Reshaping a nanobody against ribosomal protein bS18

A lysine on one helix of the bacterial small ribosomal subunit protein bS18 offers a binder two kinds of chemistry: a hydrocarbon stem to lie against and a positively charged tip to pair with. Our binder is a nanobody of 126 residues that starts out covering this lysine and the largely nonpolar patch beside it. All structures and binding outcomes here are computed, not measured.

The target sequence is: MNKKSGRDSGLAMPKRRKSDPLVAAKIEFVDYKDVNLLRKFLSESGKILPARITGTSRTNQRMITKAIKRARAIGLLPFSGNS

The starting nanobody is: QVQLQESGGGLVQAGGSLRLSCAASERTFSLYDMGWFRQGPGKEREFAAAIRWINRRTYYADSVKGRFTISRDNDKNTVYLQMNSLKPDDTAVYYCAALDGPSASGLRRPEGYDYWGQGTQVTVSS

Here is the predicted structure of the unmutated complex.
């Protein structure tokens, strides 16, 4: 029983599962124009929060980062939020 | 628009336990910070507990620390407050609150939250 006892595919009730916040919100792709969503992944100073802080998977972190950089490039988000 | 509905309140003997629940009507619940506040008779609404969406970090008022535990289930869009070792002074209406986005006021102040539930009564008899 050293491997998982039972399933971990979403049926494992009370299984400690740190879920990706985008997965939990059923967000499959990120629109770079969705400023309210993107802002949640910025620190107070406007820096992109690391995945270990937000719990975001590697794949979704890359997607969020790409969307934020696009938004910054066209003026939808500042490079420095509250400074 | 977020709607919050508290449940689980009631009458309990001192030393007992209750678990409060707050169901949210928001698909993106996993990206909200959540809090519990309480208001005793003739008193101002006061902070009890909060949980961030980031790393699920938790915060407690000194008066409840060690007795209350806040938790969340993002799959069920629900936040919980497990209240143990209840005292008569814990008697209050308990309110669930939600914050969408960064807070300038912080999580311990009512002004820091965007949405509020209707409250659930908790009464602790001696």
């Amino acid at each position: 029983m050293n491997k998982k006892s039972g399933r971990d595919s979403g049926l494992a009730m009370p299984k400690r599962r740190k879920s990706d916040p985008l997965v939990a919100a059923k967000i499959e792709f990120v629109d770079y124009k969705d400023v309210n969503l993107l802002r949640k992944f910025l620190s107070e100073s406007g820096k992109i929060l690391p995945a270990r802080i937000t719990g975001t998977s590697r794949t979704n972190q890359r997607m969020i980062t790409k969307a934020i950089k696009r938004a910054r490039a066209i003026g939808l988000l500042p490079f420095s939020g509250n400074s | 628009q977020v709607q919050l509905q508290e449940s689980g309140g009631g009458l309990v003997q001192a030393g007992g336990s209750l678990r409060l629940s707050c169901a949210a009507s928001e698909r993106t619940f996993s990206l909200y910070d959540m809090g519990w506040f309480r208001q005793g008779p003739g008193k101002e609404r006061e902070f009890a507990a909060a949980i961030r969406w980031i790393n699920r970090r938790t915060y407690y008022a000194d008066s409840v620390k060690g007795r209350f535990t806040i938790s969340r289930d993002n799959d069920k869009n629900t936040v919980y407050l497990q209240m143990n070792s209840l005292k008569p002074d814990d008697t209050a209406v308990y309110y669930c609150a939600a914050l969408d986005g960064p807070s300038a006021s912080g999580l311990r102040r009512p002004e820091g939250y965007d949405y509020w539930g209707q409250g659930t009564q908790v009464t602790v008899s001696s």

Residues are numbered sequentially along each chain, not by an antibody scheme. The target's lysine, K40, meets all three binding loops of the nanobody: L31 in CDR1 and W53 in CDR2 lie against it, and D100 in CDR3 forms a salt bridge with it. Each candidate is made from, and compared with, the best design so far, called the baseline.

The first candidate combines R27→I and T28→D in CDR1 with R56→E in CDR2, and is predicted to grip the target less tightly. In the baseline, both arginines only graze the target, while T28 rests on target A25. The candidate has no reliable pose, so its contacts cannot be read. All three changes make the binder more negative, but none can be blamed individually, and none is kept.

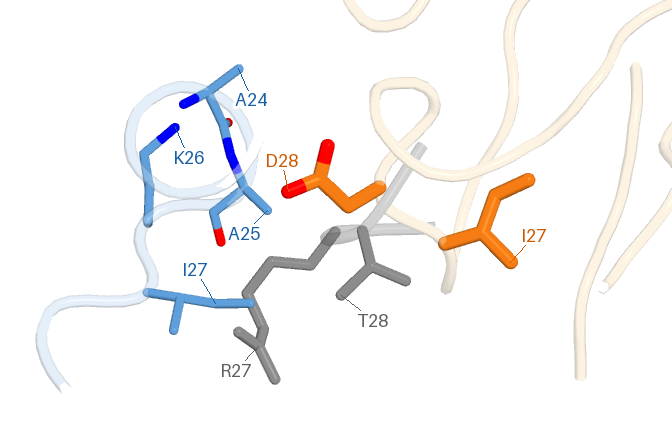
R27→I and T28→D, overlaid on the earlier pose near target A24, A25, K26 and I27, with old side chains gray, new ones orange and target residues blue. In every panel, a dashed line is a polar contact in that particular model; the text follows the consensus of the predictions, so the two can differ.

The T28→R candidate is set against the baseline, and its predicted binding is superior. Threonine reaches only target A25. Arginine keeps that contact, extends along I27 and forms a salt bridge with D34. Its shape probably suits the spot, since a long stem can cross nonpolar residues and deliver a positive charge to the acid beyond. R28 joins the baseline.

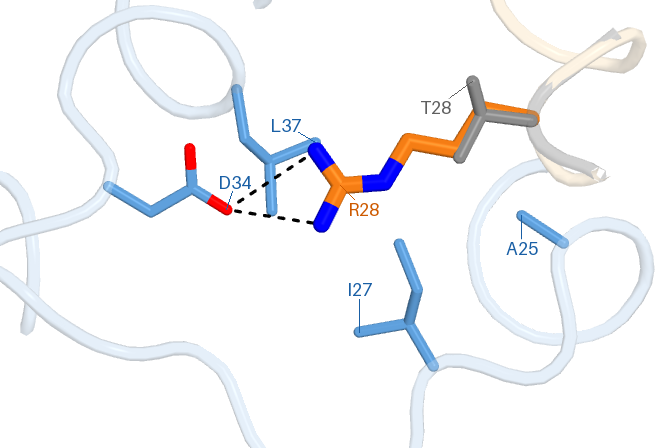
T28→R with target A25, I27, D34 and L37.

Taken alone, S30→N in CDR1 may well bind about as tightly as the baseline, according to the prediction. Both side chains hydrogen bond to the backbone of target P21, but the packing moves from P21 to A24 and A25. Meanwhile binder R28 loses touch with target A25, and binder L31 with target F41. Gains and losses appear to cancel, and serine stays.

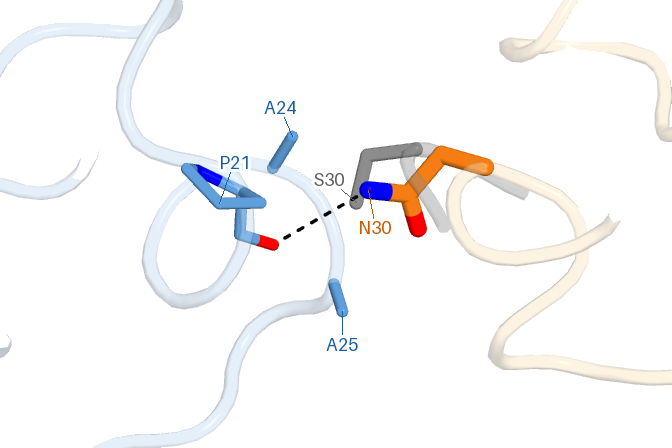
S30→N with target P21, A24 and A25.

The N55→M candidate, changed in CDR2, binds the target better in the model. Asparagine's main chain hydrogen bonds to the main chain of target I53, whereas methionine lies against I53 without that bond. A flexible, nonpolar side chain is a natural partner for isoleucine, and the improved match may outweigh the lost bond. M55 is carried forward.

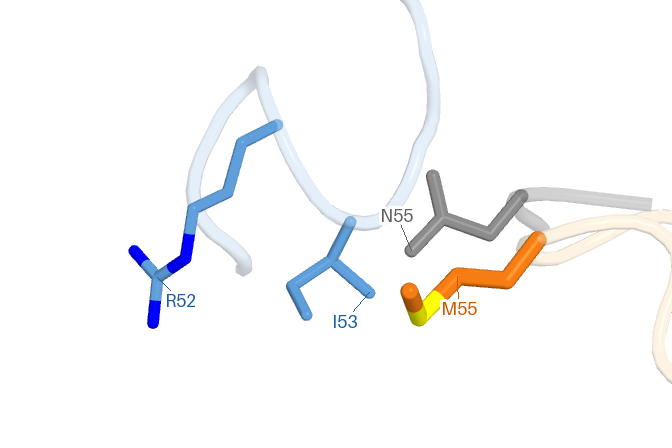
N55→M with target R52 and I53.

A candidate carrying I54→L, M55→G and R56→G is expected to bind less avidly than the baseline. Leucine spreads the contact at position 54 from target I53 to L49 and T54 as well, and binder R27 gains a contact with target K26. Neither glycine holds on to the target, however, so methionine's packing is gone. That loss and a more flexible loop are plausible causes, although the changes are not separated. The baseline stands.

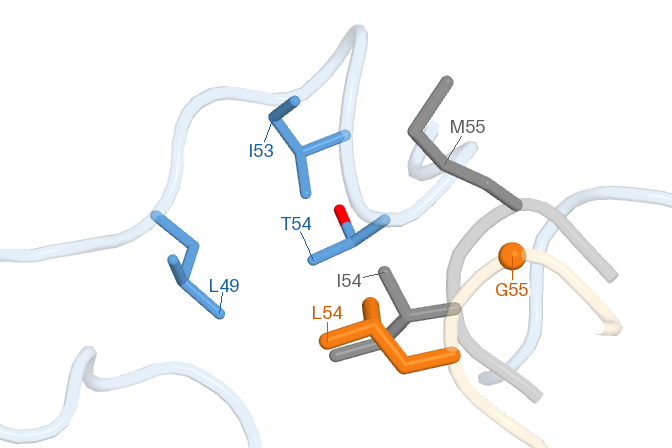
I54→L and M55→G with target L49, I53 and T54.

S30→N, now made with M55 in place, is predicted to bind far less tightly than the baseline. Serine both touches target P21 and hydrogen bonds to its backbone, but the asparagine form cannot be placed on the target with confidence. The contacts do not explain why a previously neutral change fares so differently here. Serine is retained.

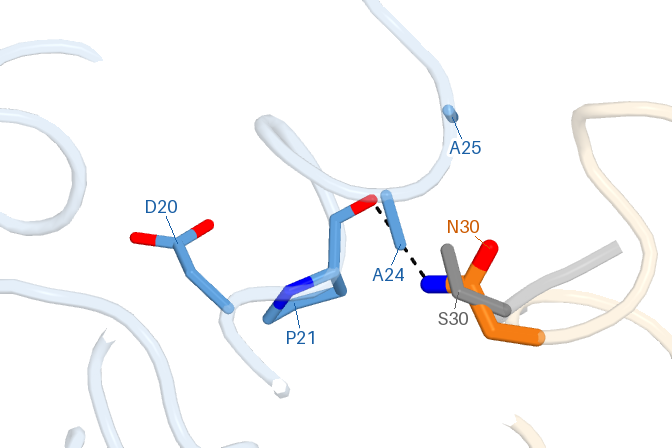
S30→N in the M55 background, with target D20, P21, A24 and A25.

The form with both R28→Y and I54→M has a far weaker modelled grip. No dependable pose emerges to show what replaces the salt bridge from R28 to target D34 or the packing of I54 on target I53. Tyrosine lacks the charge for that bridge, which makes it a suspect, but methionine may contribute too. Both changes are dropped.

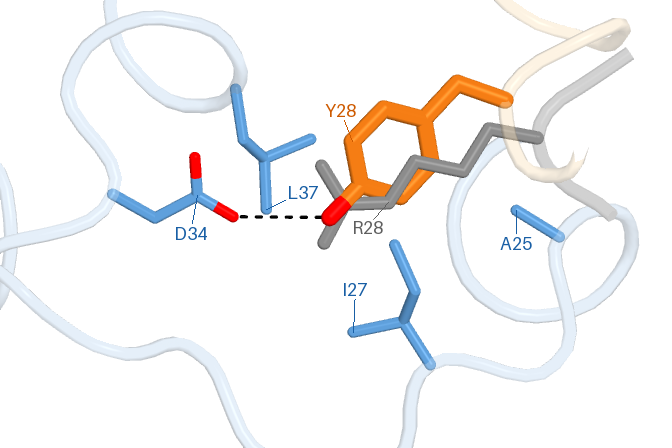
R28→Y with target A25, I27, D34 and L37.

When W53→Y is compared with the baseline, its computed binding is inferior. Tryptophan spans target P21, K40, F41 and T54, while tyrosine makes no lasting contact. The binder shifts: its L31 and I54 find new partners but leave target F41 and I53, and the bridge from R28 to target D34 breaks. The broad indole ring seems to seat the whole interface in a way the smaller phenol cannot, and W53 remains.

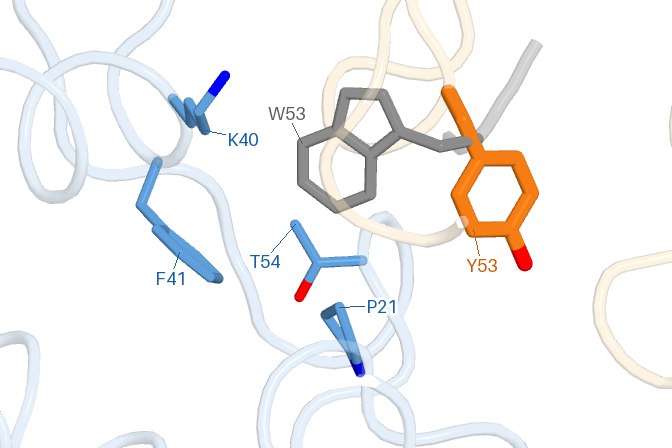
W53→Y with target P21, K40, F41 and T54.

Taken together, S30→N and the CDR3 change G101→V may well tighten binding, the model suggests. Glycine only brushes target K40, whereas valine settles against N36 and R39 on the same helix. N30 keeps the hydrogen bond to target P21 and leans on A24. Binder D100 adds a backbone hydrogen bond to K40, and binder L31 trades target F41 for A25.

This candidate differs from the preceding S30→N candidate only by V101, so valine makes the difference in that setting, probably by filling space that glycine leaves empty. Whether N30 itself helps is unknown. Both changes enter the baseline.

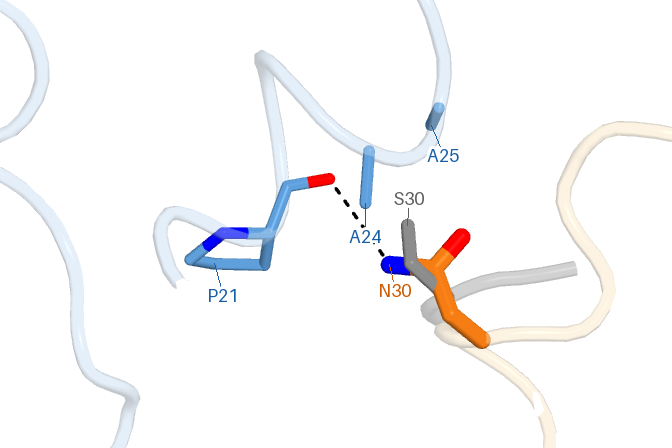
S30→N, made alongside G101→V, with target P21, A24 and A25.

The Y32→D candidate, changed in CDR1, is predicted to bind far worse. Tyrosine scarcely reaches target K40, and aspartate forms a salt bridge with it. Yet the loop's other contacts rearrange. Binder R28 leaves target A25 and I27, binder R27 moves onto A25 and K26, and the hydrogen bond from N30 switches from target P21 to A24. With binder D100 already paired to K40, another acid may add too little to pay for the disturbance. Y32 stays.

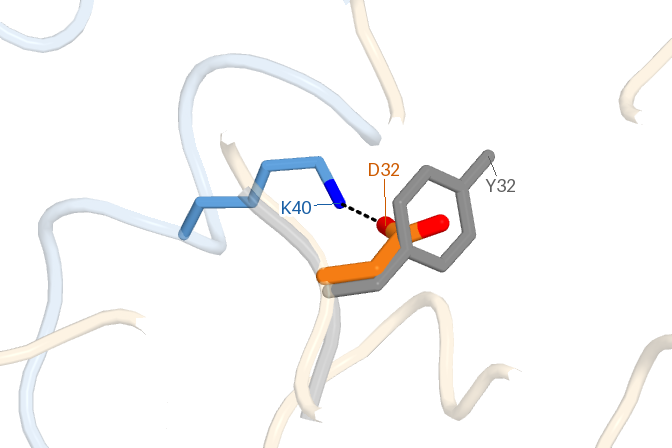
Y32→D with target K40.

The candidate with L31→I and I54→V should, by the computation, bind far less avidly than the baseline. L31 nestles among target P21, A25 and K40, its backbone hydrogen bonded to K40, and I54 lies on target I53. The candidate yields no trustworthy pose. Isoleucine branches closer to the backbone than leucine, and valine is shorter than isoleucine, so either change could spoil a close fit. Neither is adopted.

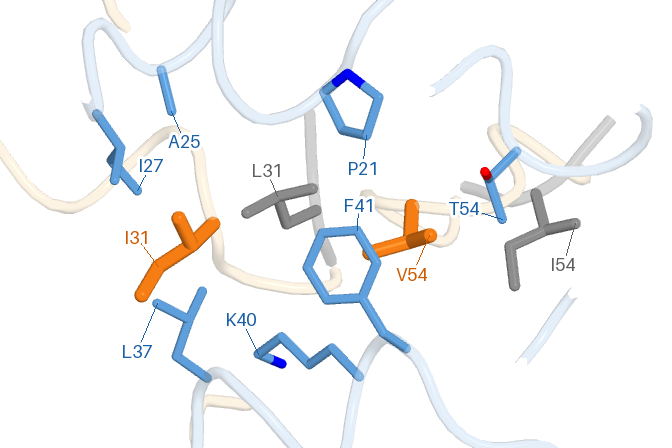
L31→I and I54→V with target P21, A25, I27, L37, K40, F41 and T54.

With L99→I in CDR3, the binder is expected to hold the target about as well as the baseline does. Leucine has no consistent contact with the target, and isoleucine only skims K40. Exchanging similar side chains at the margin apparently matters little, and L99 is left in place.

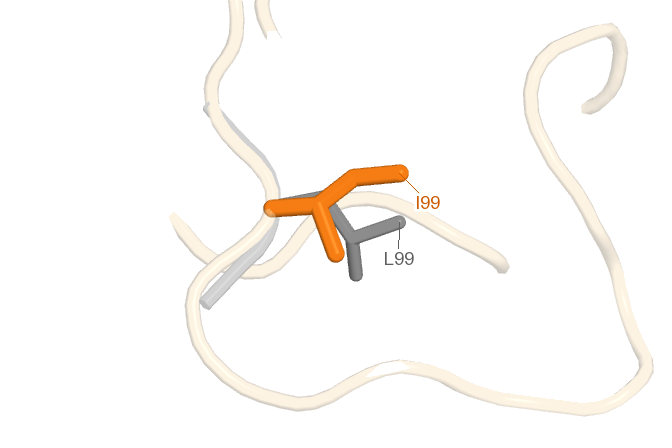
L99→I, with no target residue near enough to be drawn.

The form carrying R28→K, Y32→R and L99→F is predicted to grip far less tightly. Its pose is too uncertain to give new contacts. Lysine keeps the charge of R28 but may not reproduce its reach across target A25 and I27 to D34. Arginine at 32 would bring a positive charge near target K40, and phenylalanine adds bulk where leucine makes no regular target contact. Any of these could be responsible, and all are discarded.

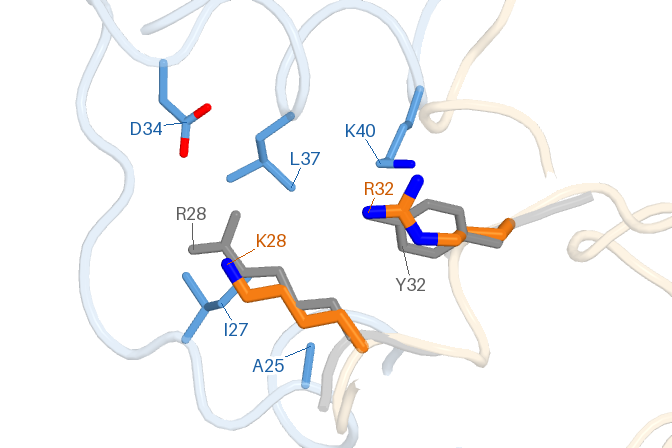
R28→K and Y32→R, overlaid on the earlier pose with target A25, I27, D34, L37 and K40.

Set against the baseline, a candidate with S103→T, A104→L and G106→Q in CDR3 shows superior predicted binding. Of the old residues, only S103 so much as grazes the target, at E44. Now T103 rests against E44, the backbones of L104 and S105 hydrogen bond to it, and binder D100 gains a hydrogen bond to target N36. Q106 makes no steady contact. The backbone bonds suggest that the gain comes partly from the shape of the loop, though no single change can be credited. All three are kept.

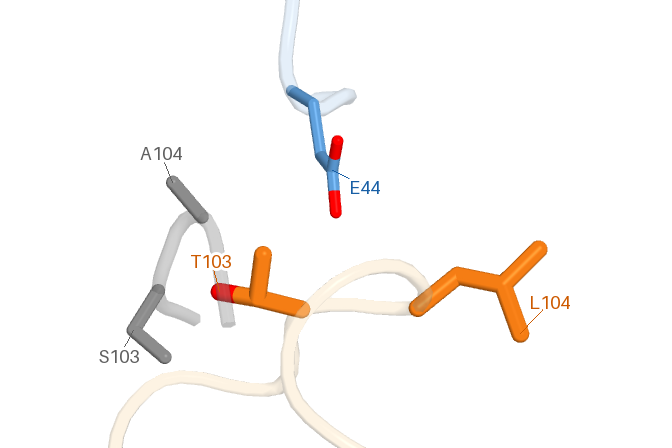
S103→T and A104→L with target E44, the old binder overlaid on the new pose.

On its own, I54→W may well loosen the predicted binding. Tryptophan keeps isoleucine's contact with target I53 and also reaches L49, so the contacts do not account for the decline. The earlier candidate containing L54 reaches L49 too and also falls behind, a reminder that touching more of the target need not mean fitting it better. I54 is retained.

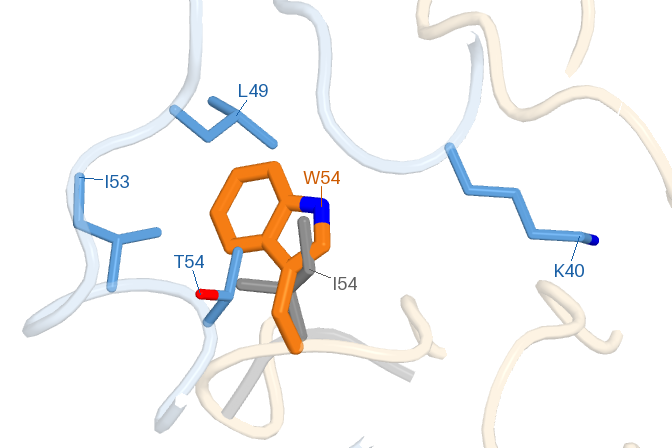
I54→W with target K40, L49, I53 and T54.

The R28→N candidate binds far worse in the model. Short, neutral asparagine loses the salt bridge to target D34 and the packing along I27, and hardly reaches A25. This single change mirrors T28→R and supports the inference that position 28 needs reach together with positive charge. R28 stays.

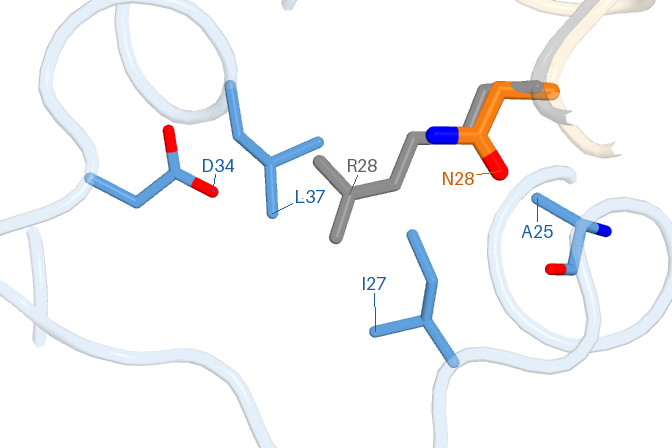
R28→N with target A25, I27, D34 and L37.

The best design overall therefore carries T28→R, S30→N, N55→M, G101→V, S103→T, A104→L and G106→Q. Its interface is modelled with confidence, and its predicted binding is far better than that of the starting nanobody.

Its sequence is: QVQLQESGGGLVQAGGSLRLSCAASERRFNLYDMGWFRQGPGKEREFAAAIRWIMRRTYYADSVKGRFTISRDNDKNTVYLQMNSLKPDDTAVYYCAALDVPTLSQLRRPEGYDYWGQGTQVTVSS

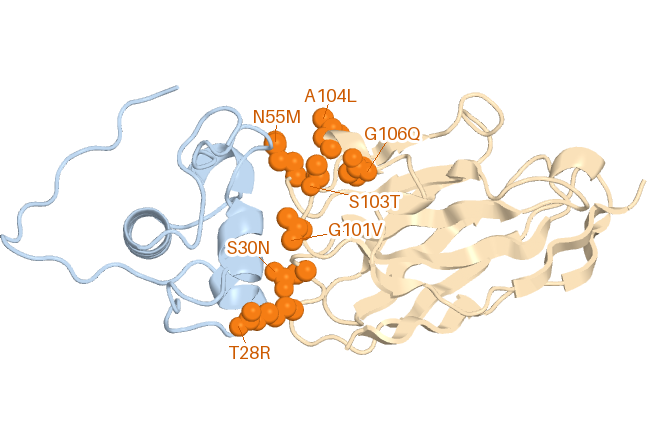
The whole final complex, with the target pale blue, the binder pale orange and side chains that differ from the start as orange spheres.

The predictions favor a binder that surrounds target K40, with leucine at 31 and a broad tryptophan at 53 against the lysine and nearby P21, aspartate at 100 pairing with its charge, and proline at 102 alongside. On one flank, they favor arginine at 28, long enough to cross target A25 and I27 and meet D34. On the other, they favor nonpolar side chains of moderate size, isoleucine at 54 and methionine at 55, against target I53. CDR3 does best with valine at 101 against target N36 and R39, and with residues 103 to 105 presenting threonine and backbone groups to target E44. Position 30 takes a small hydrogen bond donor for the backbone of target P21, although asparagine's effect there depends on the rest of the binder.

The predictions argue against shortening and neutralizing residue 28, shrinking the ring at 53, putting tryptophan at 54 or placing aspartate at 32. Less directly, because the changes come in groups, they also disfavor glycines at 55 and 56 and even conservative swaps at 31 and 54. A new contact is most promising when it leaves the established ones largely in place.